# Fitting a nanobody to a bacterial YlxR family protein

The surface this nanobody covers on its target, a bacterial YlxR family protein, runs from a short strand across to a helix, with loops along its border. It mixes hydrophobic side chains with charged ones and offers backbone groups for hydrogen bonding.

Target sequence: MKTGRKKPGHIPERTCIGCNGKFAKSTLVRFVLTKDENLLADPLQSKPGRGVYLCKKMSCTEQAVKRKRLNRAFRRNLRDEVYNELMKAVKSYE

Starting nanobody: QVQLQESGGGLVQAGGSLRLSCAASGRSFDIYSMGWFRKAPGKEREFVAAISGNGRKTYYADSVKGRFAFSRDNAKNTVYLQMNSLKPEDTAVYYCVAGISFLGIDTEEDLYDYWGQGTQVTVSS

Structure prediction before any mutation:
């Protein structure tokens, strides 16, 4: 007996804030902000709130850091420490 | 990625103390914000305490503030919850939790991806 159903043809896409490309959501890493406005990784892509997405490539993270792309995405003036944390967190997906 | 194992639970009289430990296996322990939640019979699971990955921020539920102290030892990949002045109301299964956040903390259980199996704390009157 089958207990699940697939929805063929529906592939949600999101924009990587590093390269601005659109990709299947499942190929990207997601981040949200904690209550105290620091990064929290969302490996299951299930956490509530505003999120940002990045390709798993470090070059996309480096571009987001260089261009301060989190500030616009989260509508906050985030500290340099938060951007350094982004680089640490993306490496943890390796 | 990270596996969590709690220890230090047990039976204690009201007014007593226990120290819970949570050992993490895996790499990069210092990137994990750590926390404790508890589940008492007939109650919803509730936040107890959180500590940031760098150890510089801690936050406590009002019901335990001043009685519990949360600390981390990154050299041993372990966090500790020192529980003093225990009350029967502290009786619960205590769960160690982790999320990837070097700087941040949070009180919402949905924000923690990794959970231990829990350790029972029973405080007799």
């Amino acid at each position: 007996m089958k207990t699940g159903r697939k929805k063929p043809g529906h592939i949600p896409e999101r924009t990587c804030i590093g390269c601005n490309g659109k990709f299947a959501k499942s190929t990207l890493v997601r981040f949200v902000l904690t209550k105290d406005e620091n990064l929290l990784a969302d490996p299951l892509q299930s956490k509530p709130g505003r999120g940002v997405y990045l390709c798993k490539k470090m070059s996309c993270t480096e571009q987001a850091v260089k261009r301060k792309r989190l500030n616009r995405a989260f509508r906050r003036n985030l500290r340099d420490e938060v951007y350094n944390e982004l680089m640490k967190a993306v490496k943890s997906y390796e | 990625q990270v596996q969590l194992q709690e220890s230090g639970g047990g039976l204690v009289q009201a007014g007593g103390s226990l120290r819970l430990s949570c050992a993490a296996s895996g790499r990069s322990f210092d990137i994990y914000s750590m926390g404790w939640f508890r589940k008492a019979p007939g109650k919803e699971r509730e936040f107890v305490a959180a500590i940031s990955g760098n150890g510089r921020k801690t936050y406590y539920a009002d019901s335990v503030k001043g009685r519990f102290a949360f600390s981390r030892d990154n050299a041993k990949n372990t966090v500790y919850l020192q529980m003093n002045s225990l009350k029967p109301e502290d009786t619960a299964v205590y769960y160690c939790v982790a999320g990837i956040s070097f700087l941040g903390i949070d009180t919402e259980e949905d924000l923690y991806d990794y959970w231990g199996q829990g350790t029972q704390v029973t405080v007799s009157s």

All structures and binding outcomes here come from computation, and none is measured. Residues are numbered sequentially along each chain, not by an antibody scheme. Every substitution is made in the binder, on the best design so far, called the template.

## Design 1: p.Leu111Asp

Leu111, in the binder's CDR3 loop, rests against target Leu40 and Lys47. Due to p.Leu111Asp, the predicted interaction is undermined. The variant has no reliable pose, but a short, charged side chain plausibly makes a poor partner for Leu40.

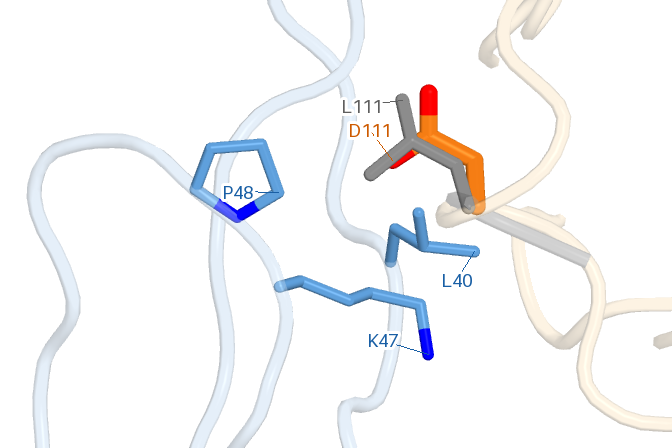
The p.Leu111Asp variant laid onto the template's pose, with the old side chain gray, the new one orange, and target Leu40, Lys47 and Pro48 blue. Dashes in these pictures mark polar contacts in a single prediction; some don't hold up in repeat predictions, and the text doesn't count them.

## Design 2: p.Tyr114Lys

Tyr114, in CDR3, only grazes target Pro43. The call for p.Tyr114Lys is that predicted binding is down. The variant cannot be placed with confidence, and so slight an original contact does not explain the loss.

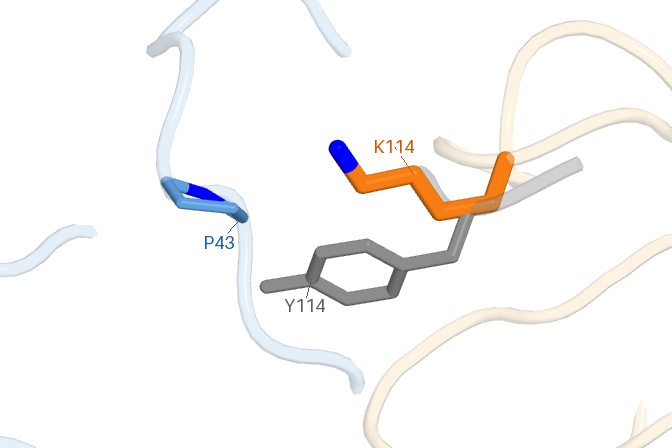
The p.Tyr114Lys substitution beside target Pro43.

## Design 3: p.Phe102Leu, p.Ile105Val and p.Leu111Asp

In CDR3, Phe102 lies against target Glu85 and hydrogen-bonds to it through the backbone. Ile105 brushes target Thr34, Lys35 and Asp36, while Leu111 meets target Leu40 and Lys47.

Once all three substitutions are made, the modelled interaction is undermined, and no dependable pose emerges. Since p.Leu111Asp is unfavorable alone, it may be responsible, and the other two cannot be judged from this design.

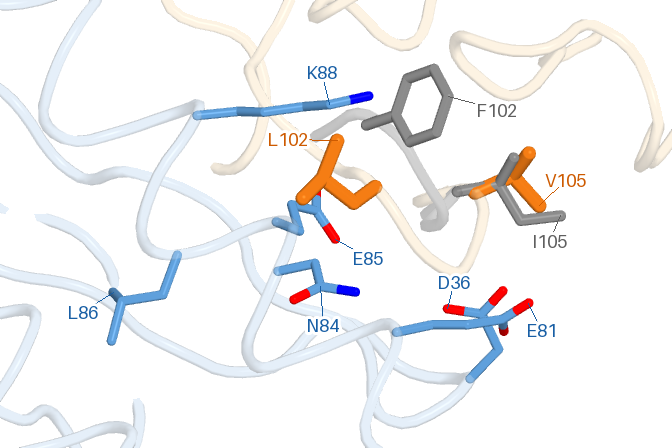
The p.Phe102Leu and p.Ile105Val substitutions laid onto the template's pose, near target Asp36, Glu85 and Leu86.

## Design 4: p.Ser28Ala, p.Glu108Arg and p.Asp110Glu

Ser28 in CDR1 and Glu108 in CDR3 make no consistent contact with the target, and Asp110 just reaches target Lys47. Modelled in complex, the triple variant is seemingly a stronger binder, and it becomes the template.

Glu110 now leans on target Pro48, Arg108 skims target Leu33, Thr34 and Lys35, and Ala28 stays uninvolved. Glutamate's longer reach or a less negative loop could help, but no single substitution can be credited.

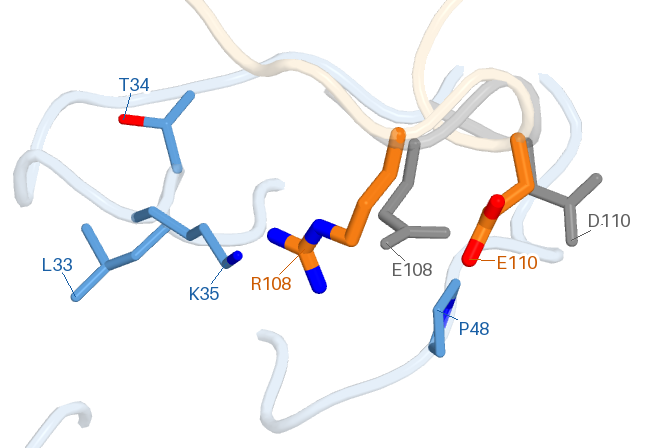
The p.Asp110Glu and p.Glu108Arg substitutions with target Leu33, Thr34, Lys35 and Pro48.

## Design 5: p.Phe102Leu

In the template, Phe102 sits against Glu85 on the target's helix. Judged against that template, the p.Phe102Leu variant's predicted hold is far firmer, and the substitution is carried forward.

The pose shifts. Leu102 nestles among target Phe31, Leu39, Glu85 and Leu86, and the backbones of binder Leu102 and Leu103 both hydrogen-bond to that of Leu39. Leu103 also lies against Leu39, and the binder's Ile105 backbone bonds to target Asn38. In exchange, binder Lys57 loses its salt bridge with target Asp36, and Ser101 gives up its bond to target Leu39 and its packing against Leu40.

Leucine probably fits between strand and helix where the bulkier ring cannot, letting the backbones pair. The same substitution appears in design 3, so an unfavorable combination can contain a useful change.

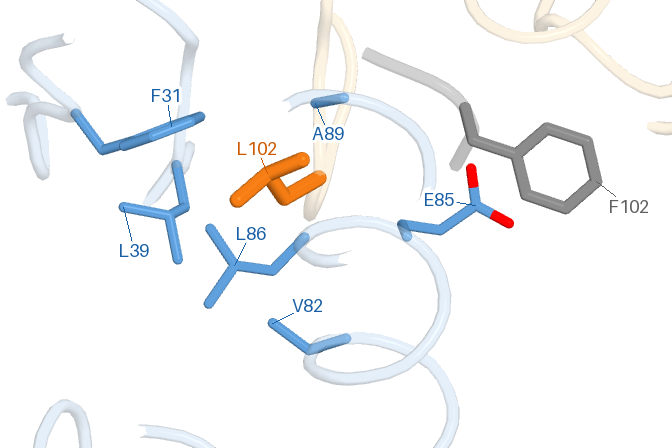
The p.Phe102Leu substitution among target Phe31, Leu39, Glu85 and Leu86, with the old binder laid onto the new pose.

## Design 6: p.Ser101Val

Ser101, in CDR3, now has only glancing contact with target Leu39 and Leu40. The p.Ser101Val variant's affinity is estimated to be far lower than the template's.

Val101 presses against Leu40, but binder Leu111 loses its backbone hydrogen bond to target Lys47. A branched side chain may crowd this spot and displace the loop, costing more than the added contact returns.

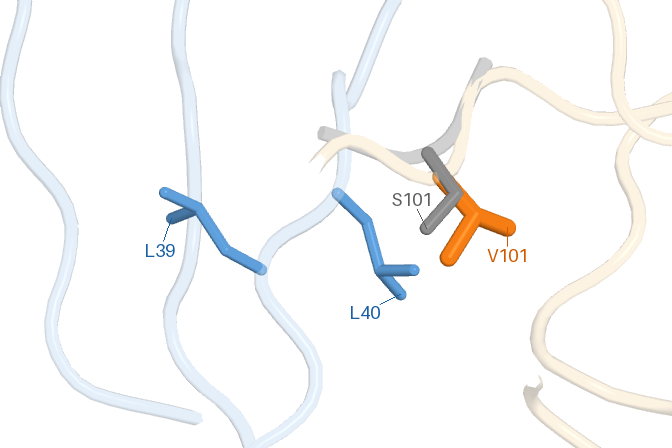
The p.Ser101Val substitution beside target Leu39 and Leu40.

## Design 7: p.Leu103Ala

Leu103, in CDR3, pairs its backbone with target Leu39 and rests on both Leu39 and Val82. Due to p.Leu103Ala, the computed interaction is undermined.

Ala103 keeps the backbone bond but loses the packing. Elsewhere, binder Asp106 gains contact with target Asn38, and Leu111 loses its bond to target Lys47. Alanine is likely too short to cover the hydrophobic patch.

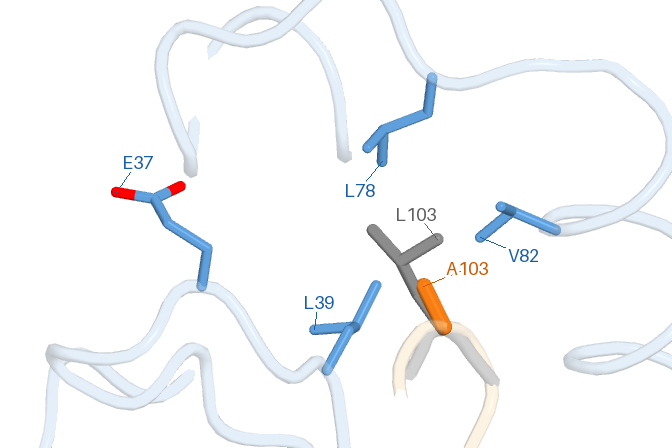
The p.Leu103Ala substitution with target Glu37, Leu39, Leu78 and Val82.

## Design 8: p.Gly104Thr

Gly104, in CDR3, lightly touches target Asn38. For p.Gly104Thr, the call is that predicted binding is sharply down. There is no trustworthy pose to inspect, though the loop may need glycine's small size or backbone freedom here.

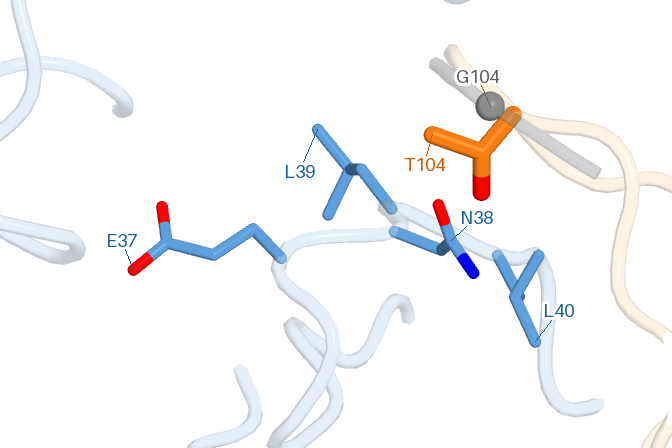
The p.Gly104Thr variant laid onto the template's pose, near target Glu37, Asn38, Leu39 and Leu40.

## Design 9: p.Leu111Val

Leu111 lies across target Leu40 and Lys47, with a backbone hydrogen bond to the latter. Once p.Leu111Val is made, the interaction is predicted to weaken.

Valine still contacts both residues, but the hydrogen bond is gone. Hydrophobic character alone seems insufficient, and leucine's length may set the spacing for that bond.

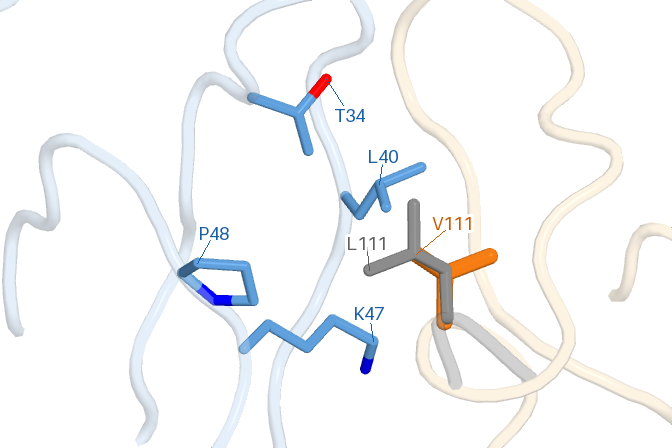
The p.Leu111Val substitution with target Thr34, Leu40, Lys47 and Pro48.

## Design 10: p.Asp106Thr

Asp106, in CDR3, hydrogen-bonds to target Asn38 and sits close to target Asp36. The p.Asp106Thr variant, modelled with the target, appears to be a stronger binder and becomes the template.

Thr106 merely grazes Asn38. Relieving the repulsion between two negative charges probably outweighs the lost hydrogen bond.

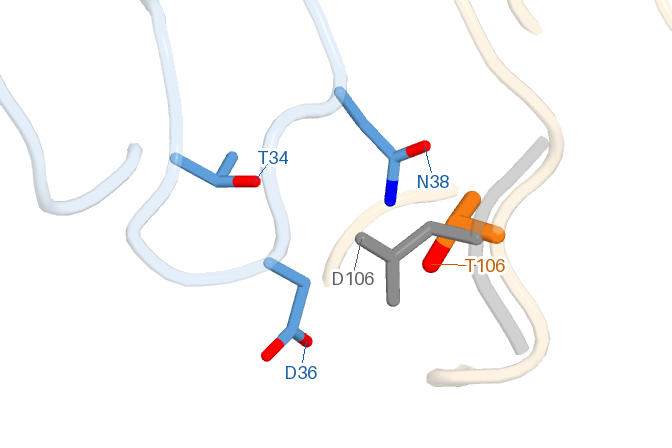
The p.Asp106Thr substitution near target Thr34, Asp36 and Asn38.

## Design 11: p.Ile105Val

Ile105 bonds through its backbone to target Asn38. Compared with the template, the p.Ile105Val variant's expected hold is neither firmer nor looser, so isoleucine stays. Valine keeps the bond, which suggests that the extra methyl group contributes little.

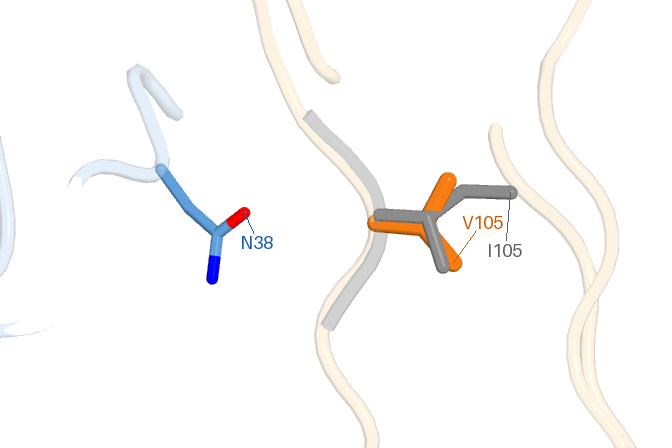
The p.Ile105Val substitution beside target Asn38.

## Design 12: p.Ile31Val

Ile31, in CDR1, leans on Lys88 of the target's helix. The p.Ile31Val variant's affinity is estimated to be close to that of the template, which is retained. Valine meets Lys88 too, so a slightly smaller hydrophobic group apparently suffices.

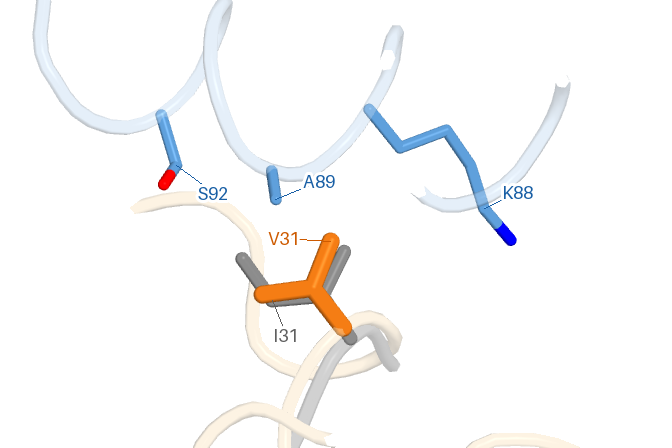
The p.Ile31Val substitution with target Lys88, Ala89 and Ser92.

## Design 13: p.Leu103Ala alongside Thr106

In the current template, Leu103 pairs with the backbone of target Leu39 and contacts Val82. Due to p.Leu103Ala, the predicted interaction is again undermined.

This time the Leu39 pairing disappears. Ala103 instead makes backbone hydrogen bonds to target Arg79 and Glu85 and touches Glu81 and Val82. Binder Leu102 also reaches Val82, while binder Lys57 approaches the similarly charged Arg79. Leucine's bulk likely helps keep this segment seated.

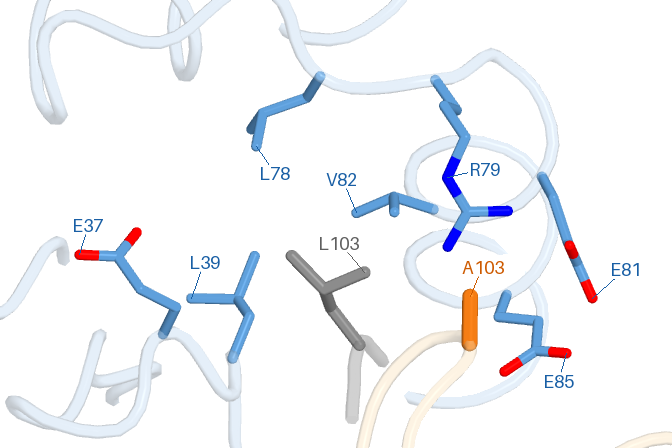
The p.Leu103Ala substitution with target Leu39, Arg79, Glu81, Val82 and Glu85.

## Design 14: p.Ser101Trp, p.Leu102Phe and p.Leu103Val

Ser101 skims target Leu39 and Leu40, Leu102 sits among target Phe31, Leu39, Glu85 and Leu86, and Leu103 covers target Val82. Both binder leucines pair with the Leu39 backbone. The call for these three substitutions is that computed binding is far down.

No reliable pose results. The effects cannot be separated, although earlier designs favor the template's residue at each position.

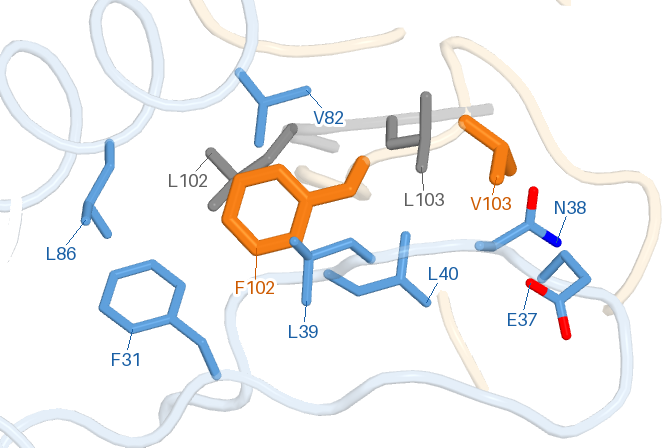
The p.Leu102Phe and p.Leu103Val substitutions laid onto the template's pose, near target Phe31, Leu39, Val82 and Leu86.

## Design 15: p.Ile31Glu

Binder Ile31 rests against target Lys88. Once p.Ile31Glu is made, the modelled interaction is severely undermined, and the binder's placement becomes uncertain.

Glutamate might look like a natural partner for lysine. Since valine is tolerated, however, this position probably relies on nonpolar contact with lysine's hydrocarbon stem.

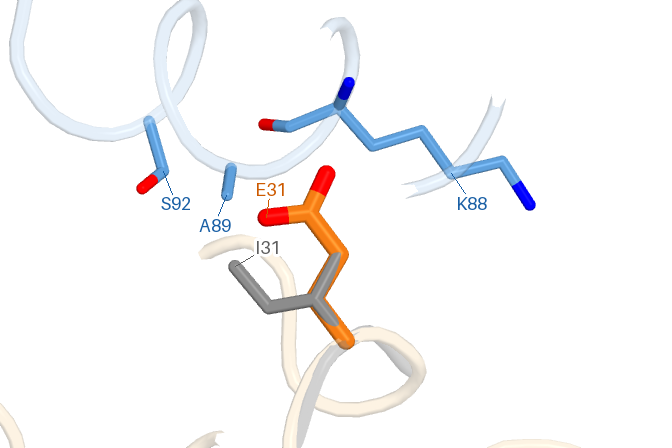
The p.Ile31Glu variant laid onto the template's pose, beside target Lys88, Ala89 and Ser92.

## Design 16: p.Leu111Asp alongside Leu102 and Thr106

Leu111 still contacts target Leu40 and Lys47 and makes its backbone bond to Lys47. Modelled in complex, the p.Leu111Asp variant is seemingly a weaker binder than the template.

Asp111 touches Leu40 but loses Lys47, despite their opposite charges. Binder Thr106 gains a hydrogen bond to target Asn38, while Leu103 and Ile105 lose their backbone bonds to target Leu39 and Asn38. Leucine here may brace much of the loop.

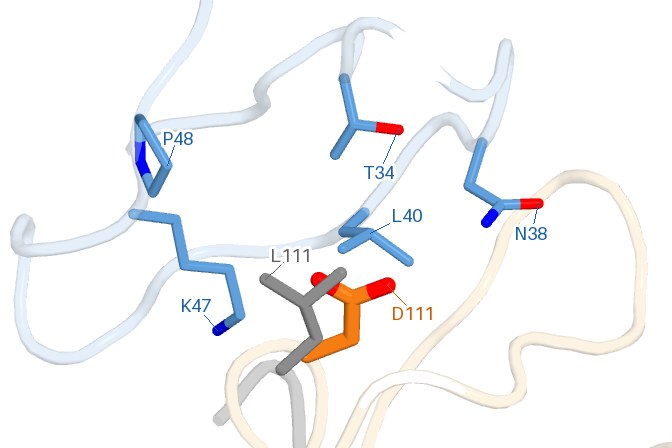
The p.Leu111Asp substitution with target Asn38, Leu40, Lys47 and Pro48.

## What this target wants from a binder

The best design is design 10, which carries p.Ser28Ala, p.Phe102Leu, p.Asp106Thr, p.Glu108Arg and p.Asp110Glu. It is predicted to bind far better than the starting nanobody, with a confidently modelled interface.

Final sequence: QVQLQESGGGLVQAGGSLRLSCAASGRAFDIYSMGWFRKAPGKEREFVAAISGNGRKTYYADSVKGRFAFSRDNAKNTVYLQMNSLKPEDTAVYYCVAGISLLGITTREELYDYWGQGTQVTVSS

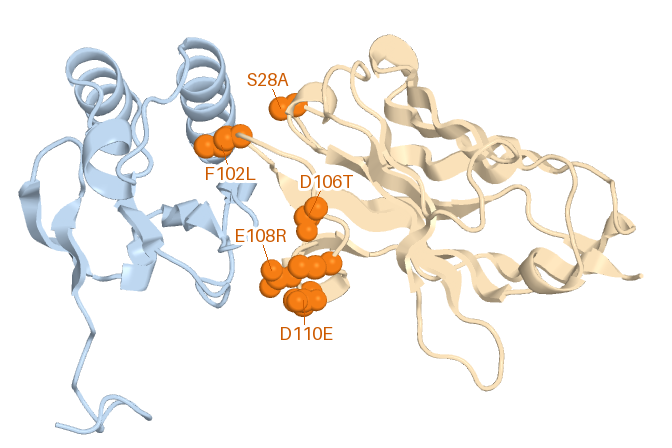
The whole final complex, with the target pale blue, the binder pale orange and the side chains that differ from the start as orange spheres.

The predictions favor a CDR3 that pairs with the target's strand through backbone hydrogen bonds: binder Ile100 to target Ala41, Leu102 and Leu103 to target Leu39, and Ile105 to target Asn38. Three binder leucines appear to anchor it. Leu102 fits between strand and helix, Leu103 covers target Val82, and Leu111 spans target Leu40 and Lys47.

Around that core, binder position 31 suits isoleucine or valine against target Lys88, and position 105 also accepts either. Binder Arg108 and Asp113 form salt bridges with target Asp36 and Lys47 respectively, though neither is tested alone.

The predictions also favor keeping the small Ser101 and Gly104 and placing a neutral threonine at 106, near target Asp36. They argue against phenylalanine at 102, shorter side chains at 103 or 111, and swapping a hydrophobic contact for an acid just because a target lysine is nearby.